# Reading an antibody interface with an MPN domain protein

Our starting design is an antibody Fv modelled against an MPN domain-containing protein from Staphylococcaceae.

Target: MKAINIVSLQMIKIDTLDYLKKRISTPEDAAEIMQSFIGNSDREHLILICMNSKNEPTHIQTLSIGSINQTVIHPREIFKTAILSNANSIMLGHNHPSGDVTPSPEDINVTKRLMLISEMMGILFYDHIIFSDSNTYSIRQHDLKIEV

Starting design: VH: DVQLQESGPSLVKPSQTLSLTCSVTGDSIENPFWSWIRKFPGNRLEYMGYVFNERLTKYNPSLKSRISITRDTSKNQYYLDLNSVTTEDTATYYCANLSLDYWGQGTLVTVSA VL: DIVLTQSPATLSVTPGNSVSLSCRASQSVKYILHWYQQKSHESPRLLIKYAKSLDSGIPSRFSGSGSGTDFTLSINSVETEDFGMYFCQQDQSLPPTFGGGTKLEIK

Structure prediction before any mutation:
């Protein structure tokens, strides 16, 4: 006789982040939240922000820490959080500790792939932000040629 | 190895619609963002716009809703339609990916009576 | 729209010599400026992205510099296959725009 698990799903809140603005209106708004979230770090952090229909951030999560040049970003990890958060839209970001926010080819390719998947999932993919202490780069604007 | 190839008429009369096809090989057109660019006599280049899918396209405002970029995923092709052409639309037309690092060979379209 | 002004319009050079091509933007494009080469009867070819980064397969005699409004494409020791048109292109602001081009021709 084989058992069938009866399950429920829940998201566990582990902390909160205070954010003075109510919504994300610019790439710099998103970078500000992400920078506040990671603090001072000499490592690359890949970060997901989930937003409601008013472009208000509701959930933030670190997806990975360390070099992402060779790291495979799995869409299923992003969309697990987005679905459980009931996100209207999502924003991806990562820092470059060097200060150079120029995207790699891999950054652009993963962004294009995620935008395709998000369309199929019915969750709006807003942007992939690359940021440093003083600089912000919008892949949406500069590589996808979409108004910010 | 992505390859793009433009096809369509080389001569169009004023007031007609210019219609071009880009055939894509080495990639699926379901992967997003496919562009049209044109080069006028005198070497001026103009980014015309792109198609992502049936719900998302972006066009250069200079084209004033005369432009339509569509795709047919079953044929792995995307299309340019430019309405109400004038002799000023005479140019070489290129299809390209969004990053503009893969271009077709270009097709010259002349608009004349 | 951001206007990109390339100078000179034509540049004559003897193979083996080095040249610099200028691109000036009407407002800051930060580093989001790219360079293309187009030879006669060919499509444009990406040379340099983000002002300074060589695209894959581009010879090291090509280099880019500048930021903000003033950009330079340099070709060290011009070879005969380098003659043709060169364009700058910006993606800082929509719509994307191109410069008017510089023709590199044999002296």

HC and LC mark the binder's heavy and light chains, each numbered sequentially; unmarked residues are the target's. The HC lies against the helix bearing Lys112, Met115, Leu116 and Glu119. The LC covers Thr102, Pro103 and Tyr137, and the chains share the stretch from Gln141 to Glu147. All structures and outcomes here are computed, not measured.

## Round 1

Problem: After mutating HC phenylalanine 33 to leucine, HC leucine 56 to tryptophan and LC isoleucine 32 to alanine, how well does this antibody bind?

Solution: Probably far less well. HC Phe33 touches Met115, Leu144 and Ile146, LC Ile32 touches Tyr137 and His142, and HC Leu56 only grazes Met115. Shrinking the first two may leave gaps, though the variant has no reliable pose to inspect.

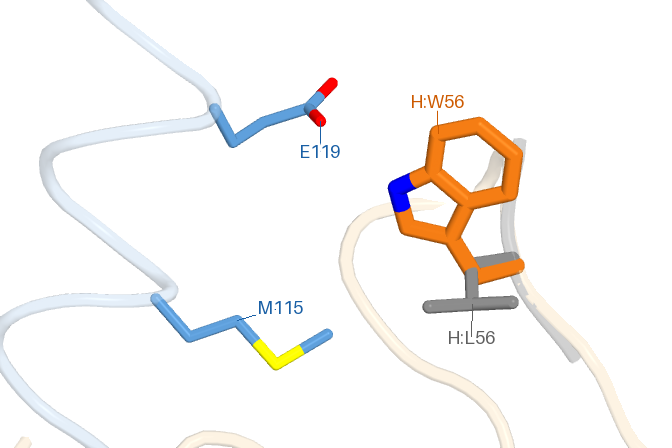
HC leucine 56 to tryptophan is overlaid on the earlier pose near Met115 and Glu119, with the old side chain gray, the new orange and the target blue. These views use one predicted model apiece and draw its polar contacts as dashes; some don't hold up in repeat predictions, and the text doesn't count them.

## Round 2

Problem: Does changing HC serine 99 to aspartate and LC isoleucine 32 to alanine improve, impair or maintain binding?

Solution: It likely impairs it severely. HC Ser99 hydrogen-bonds to Lys112, but its replacement cannot be confidently placed. Both rounds so far shorten LC Ile32, making lost packing there a suspect.

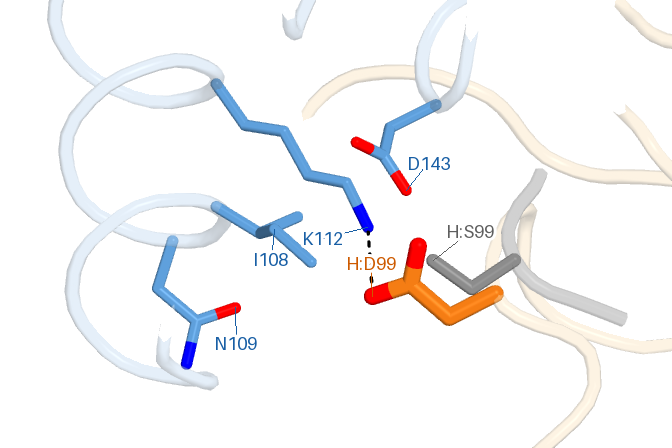
HC serine 99 to aspartate appears with Ile108, Lys112 and Asp143.

## Round 3

Problem: Good or bad for binding: HC glutamate 30 to valine with HC serine 99 to aspartate?

Solution: Good, by prediction, and both mutations carry forward. HC Asp99 turns the hydrogen bond with Lys112 into a salt bridge, while HC position 30 still just brushes Leu116. We cannot divide the credit, but aspartate is evidently tolerated, which further implicates LC Ala32 in round 2.

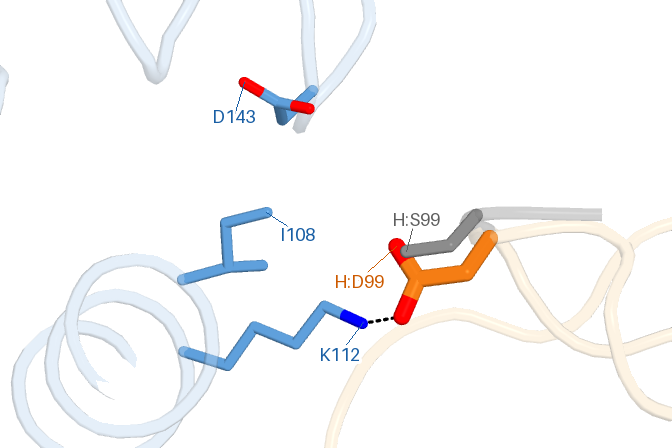
HC serine 99 to aspartate is shown beside Lys112 and Asp143.

## Round 4

Problem: What do HC lysine 58 to tryptophan, LC tyrosine 50 to histidine and LC glutamine 92 to tyrosine do to affinity?

Solution: They lower predicted affinity sharply against the best design so far, leaving no dependable pose. LC Tyr50 rests on Thr102, Pro103 and Tyr137 and hydrogen-bonds to Asp143, a span histidine may be too short for. HC Lys58 skims Lys145 and Ile146, and LC Gln92 has a backbone hydrogen bond with Gln141.

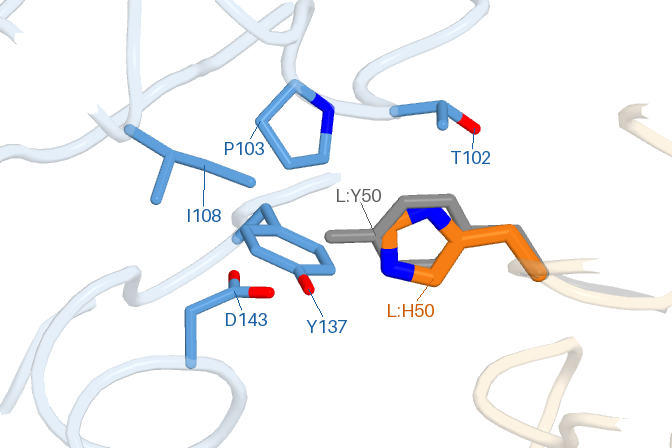
LC tyrosine 50 to histidine is overlaid near Thr102, Pro103 and Asp143.

## Round 5

Problem: What happens to affinity with HC proline 32 to arginine, HC phenylalanine 52 to methionine and LC tyrosine 50 to phenylalanine?

Solution: Predicted affinity falls steeply, and the pose becomes uncertain. LC Phe50 lacks the hydroxyl for bonding to Asp143. The other mutations may disturb HC Pro32's packing against Leu116 and HC Phe52's against Met115 and Glu119.

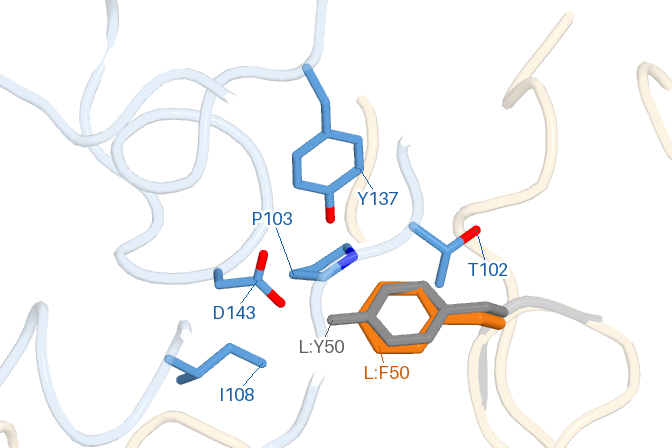
LC tyrosine 50 to phenylalanine is overlaid near Pro103, Tyr137 and Asp143.

## Round 6

Problem: After HC phenylalanine 52 to methionine, LC lysine 49 to glutamine and LC leucine 94 to arginine, how well does the antibody bind?

Solution: Probably much less well, with no trustworthy pose. LC Leu94 lies along Lys145, Ile146 and Glu147, where a long, charged arginine may fit poorly. HC Phe52 again loses its ring, while LC Lys49 has only a faint Asp143 contact to lose.

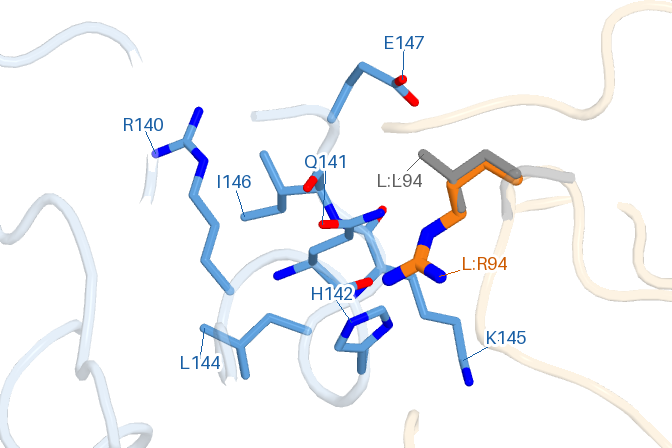
LC leucine 94 to arginine is overlaid near His142, Lys145 and Glu147.

## Round 7

Problem: Do LC tyrosine 50 to glycine and LC leucine 94 to arginine improve, impair or maintain binding?

Solution: They likely impair it greatly. Glycine removes both the ring and the hydroxyl that reaches Asp143, and arginine again replaces a well-packed leucine. Without a credible pose, either could be responsible.

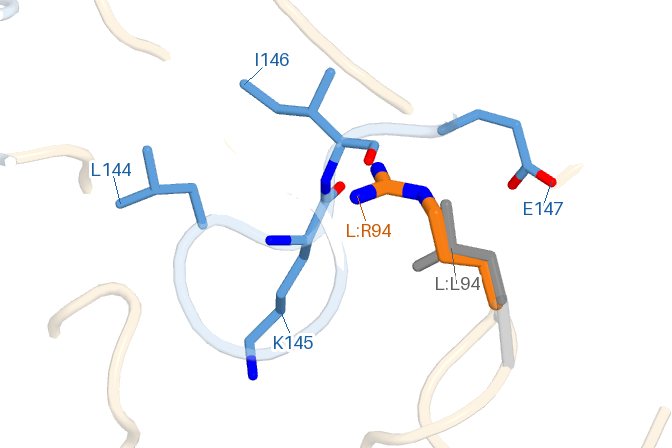
LC leucine 94 to arginine is overlaid beside Lys145, Ile146 and Glu147.

## Round 8

Problem: Good or bad for binding: LC tyrosine 50 to isoleucine with LC aspartate 91 to leucine?

Solution: Very bad, by prediction. LC Asp91 makes a salt bridge with Lys145 and a backbone hydrogen bond with His142. The new pose is unresolved, but hydrocarbon side chains can replace neither that bridge nor LC Tyr50's bond to Asp143.

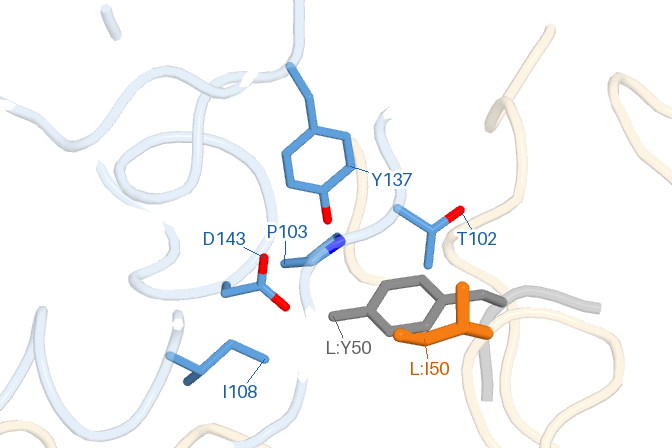
LC tyrosine 50 to isoleucine is overlaid near Thr102, Tyr137 and Asp143.

## Round 9

Problem: What do HC aspartate 99 to leucine and LC lysine 49 to tyrosine do to affinity?

Solution: They are expected to lower it greatly. Leucine gives up the charge pairing with Lys112, and tyrosine may crowd the area around Asp143, although no firm pose confirms this.

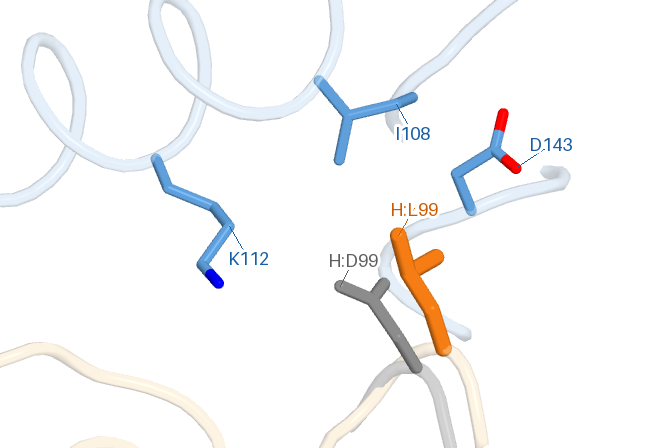
HC aspartate 99 to leucine appears with Lys112 and Asp143.

## Round 10

Problem: What happens to affinity with HC leucine 98 to phenylalanine and LC tyrosine 31 to lysine?

Solution: Computed affinity falls sharply, with no convincing placement. HC Leu98 fits against Leu144 and Lys145, where a ring may be too bulky. LC Tyr31's packing against Tyr137 may also be lost.

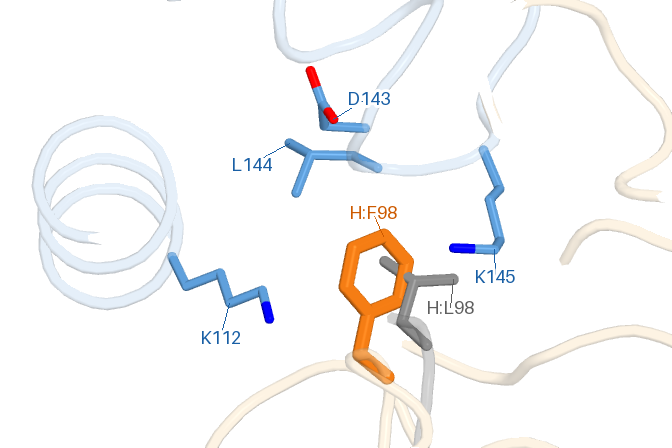
HC leucine 98 to phenylalanine appears with Leu144 and Lys145.

## Round 11

Problem: After HC asparagine 31 to isoleucine, LC leucine 94 to aspartate and LC proline 96 to asparagine, how well does the antibody bind?

Solution: Probably far less well, and its pose is unclear. LC Leu94 and LC Pro96 both press against Lys145, whose hydrocarbon stem may prefer nonpolar neighbors. HC Asn31 hardly reaches Leu116.

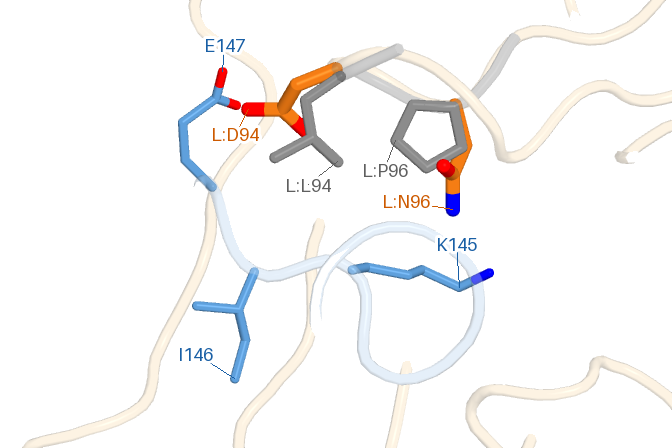
LC leucine 94 to aspartate and LC proline 96 to asparagine are overlaid near Lys145 and Glu147.

## Round 12

Problem: Do HC proline 32 to aspartate, LC tyrosine 31 to arginine and LC glutamine 92 to tyrosine improve, impair or maintain binding?

Solution: They likely improve it, giving the best design so far. HC Asp32 trades Leu116 packing for another salt bridge to Lys112, and LC Arg31 trades Tyr137 packing for one to Asp100. LC Tyr92 leans on His142, and its backbone hydrogen bond moves there from Gln141. Elsewhere, HC Leu56 gains contact with Ile146 and HC Phe52 leaves Glu119. Matching charges plausibly helps, but no mutation is tested alone.

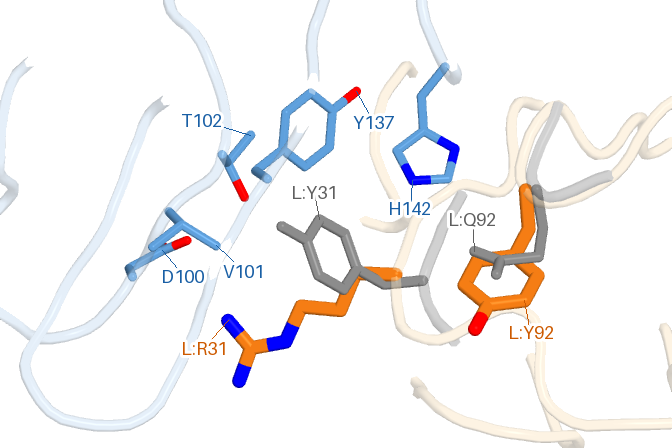
LC glutamine 92 to tyrosine and LC tyrosine 31 to arginine appear with Asp100, Tyr137 and His142.

## Round 13

Problem: Good or bad for binding: HC phenylalanine 52 to valine with LC leucine 94 to histidine?

Solution: Very bad in the prediction, which settles on no clear pose. Valine may fall short of Met115 and Leu116, which HC Phe52 now covers, and polar histidine may sit poorly along Lys145 and Ile146.

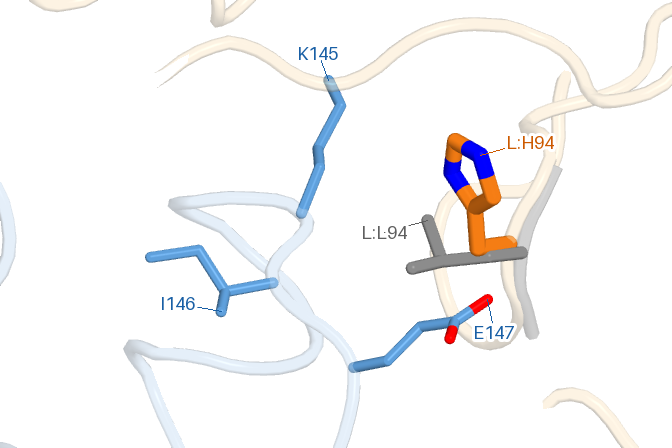
LC leucine 94 to histidine is overlaid near Lys145, Ile146 and Glu147.

## Round 14

Problem: What do HC lysine 58 to leucine, LC aspartate 91 to threonine and LC tyrosine 92 to serine do to affinity?

Solution: They lower modelled affinity greatly. Both LC positions still hydrogen-bond to His142, but LC Thr91 touches Lys145 without a salt bridge, and LC Ser92 loses the packing against His142. HC position 58 shifts from Ile146 to Lys145, HC Tyr47 loses Lys145, and LC Leu94 loses Ile146. Hydrogen bonds alone seem insufficient here.

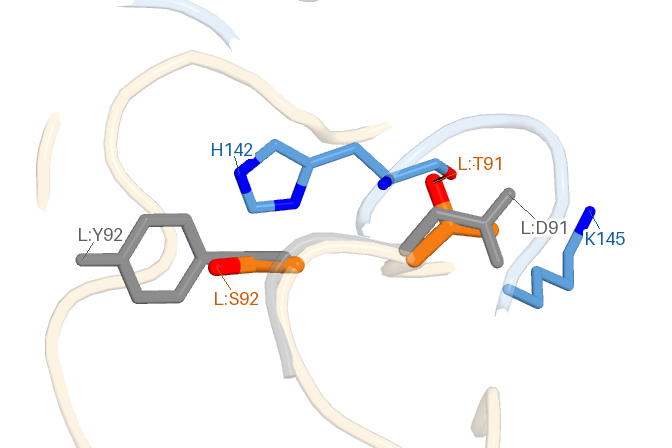
LC aspartate 91 to threonine and LC tyrosine 92 to serine appear with His142 and Lys145.

## What does this target want?

The best design overall combines the mutations of rounds 3 and 12. It ranks far above the start, with a moderately confident predicted interface.

Final design: VH: DVQLQESGPSLVKPSQTLSLTCSVTGDSIVNDFWSWIRKFPGNRLEYMGYVFNERLTKYNPSLKSRISITRDTSKNQYYLDLNSVTTEDTATYYCANLDLDYWGQGTLVTVSA VL: DIVLTQSPATLSVTPGNSVSLSCRASQSVKRILHWYQQKSHESPRLLIKYAKSLDSGIPSRFSGSGSGTDFTLSINSVETEDFGMYFCQQDYSLPPTFGGGTKLEIK

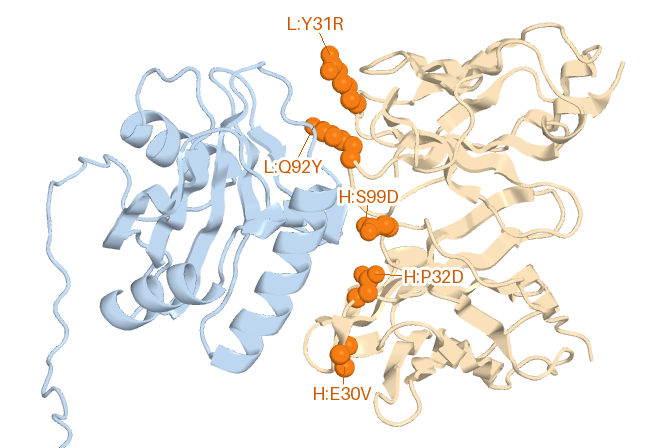
The final complex shows the target in pale blue, the binder in pale orange and the mutated side chains as orange spheres.

The predictions favor complementary charges: aspartates at HC 32 and HC 99 for Lys112, aspartate at LC 91 for Lys145, and arginine at LC 31 for Asp100. HC Arg55, never varied, pairs with Glu119.

They also favor aromatic rings at HC 33 and HC 52 against the helix, tyrosine at LC 50 for Pro103 and Asp143, and tyrosine at LC 92 for His142. Nonpolar LC Ile32 covers Tyr137 and His142, while HC Leu98, LC Leu94 and LC Pro96 surround Lys145.

Because mutations come in groups, these preferences remain inferences. The predictions argue against removing salt bridges, trimming packed side chains, replacing LC Tyr50, or putting polar or charged residues at LC 94.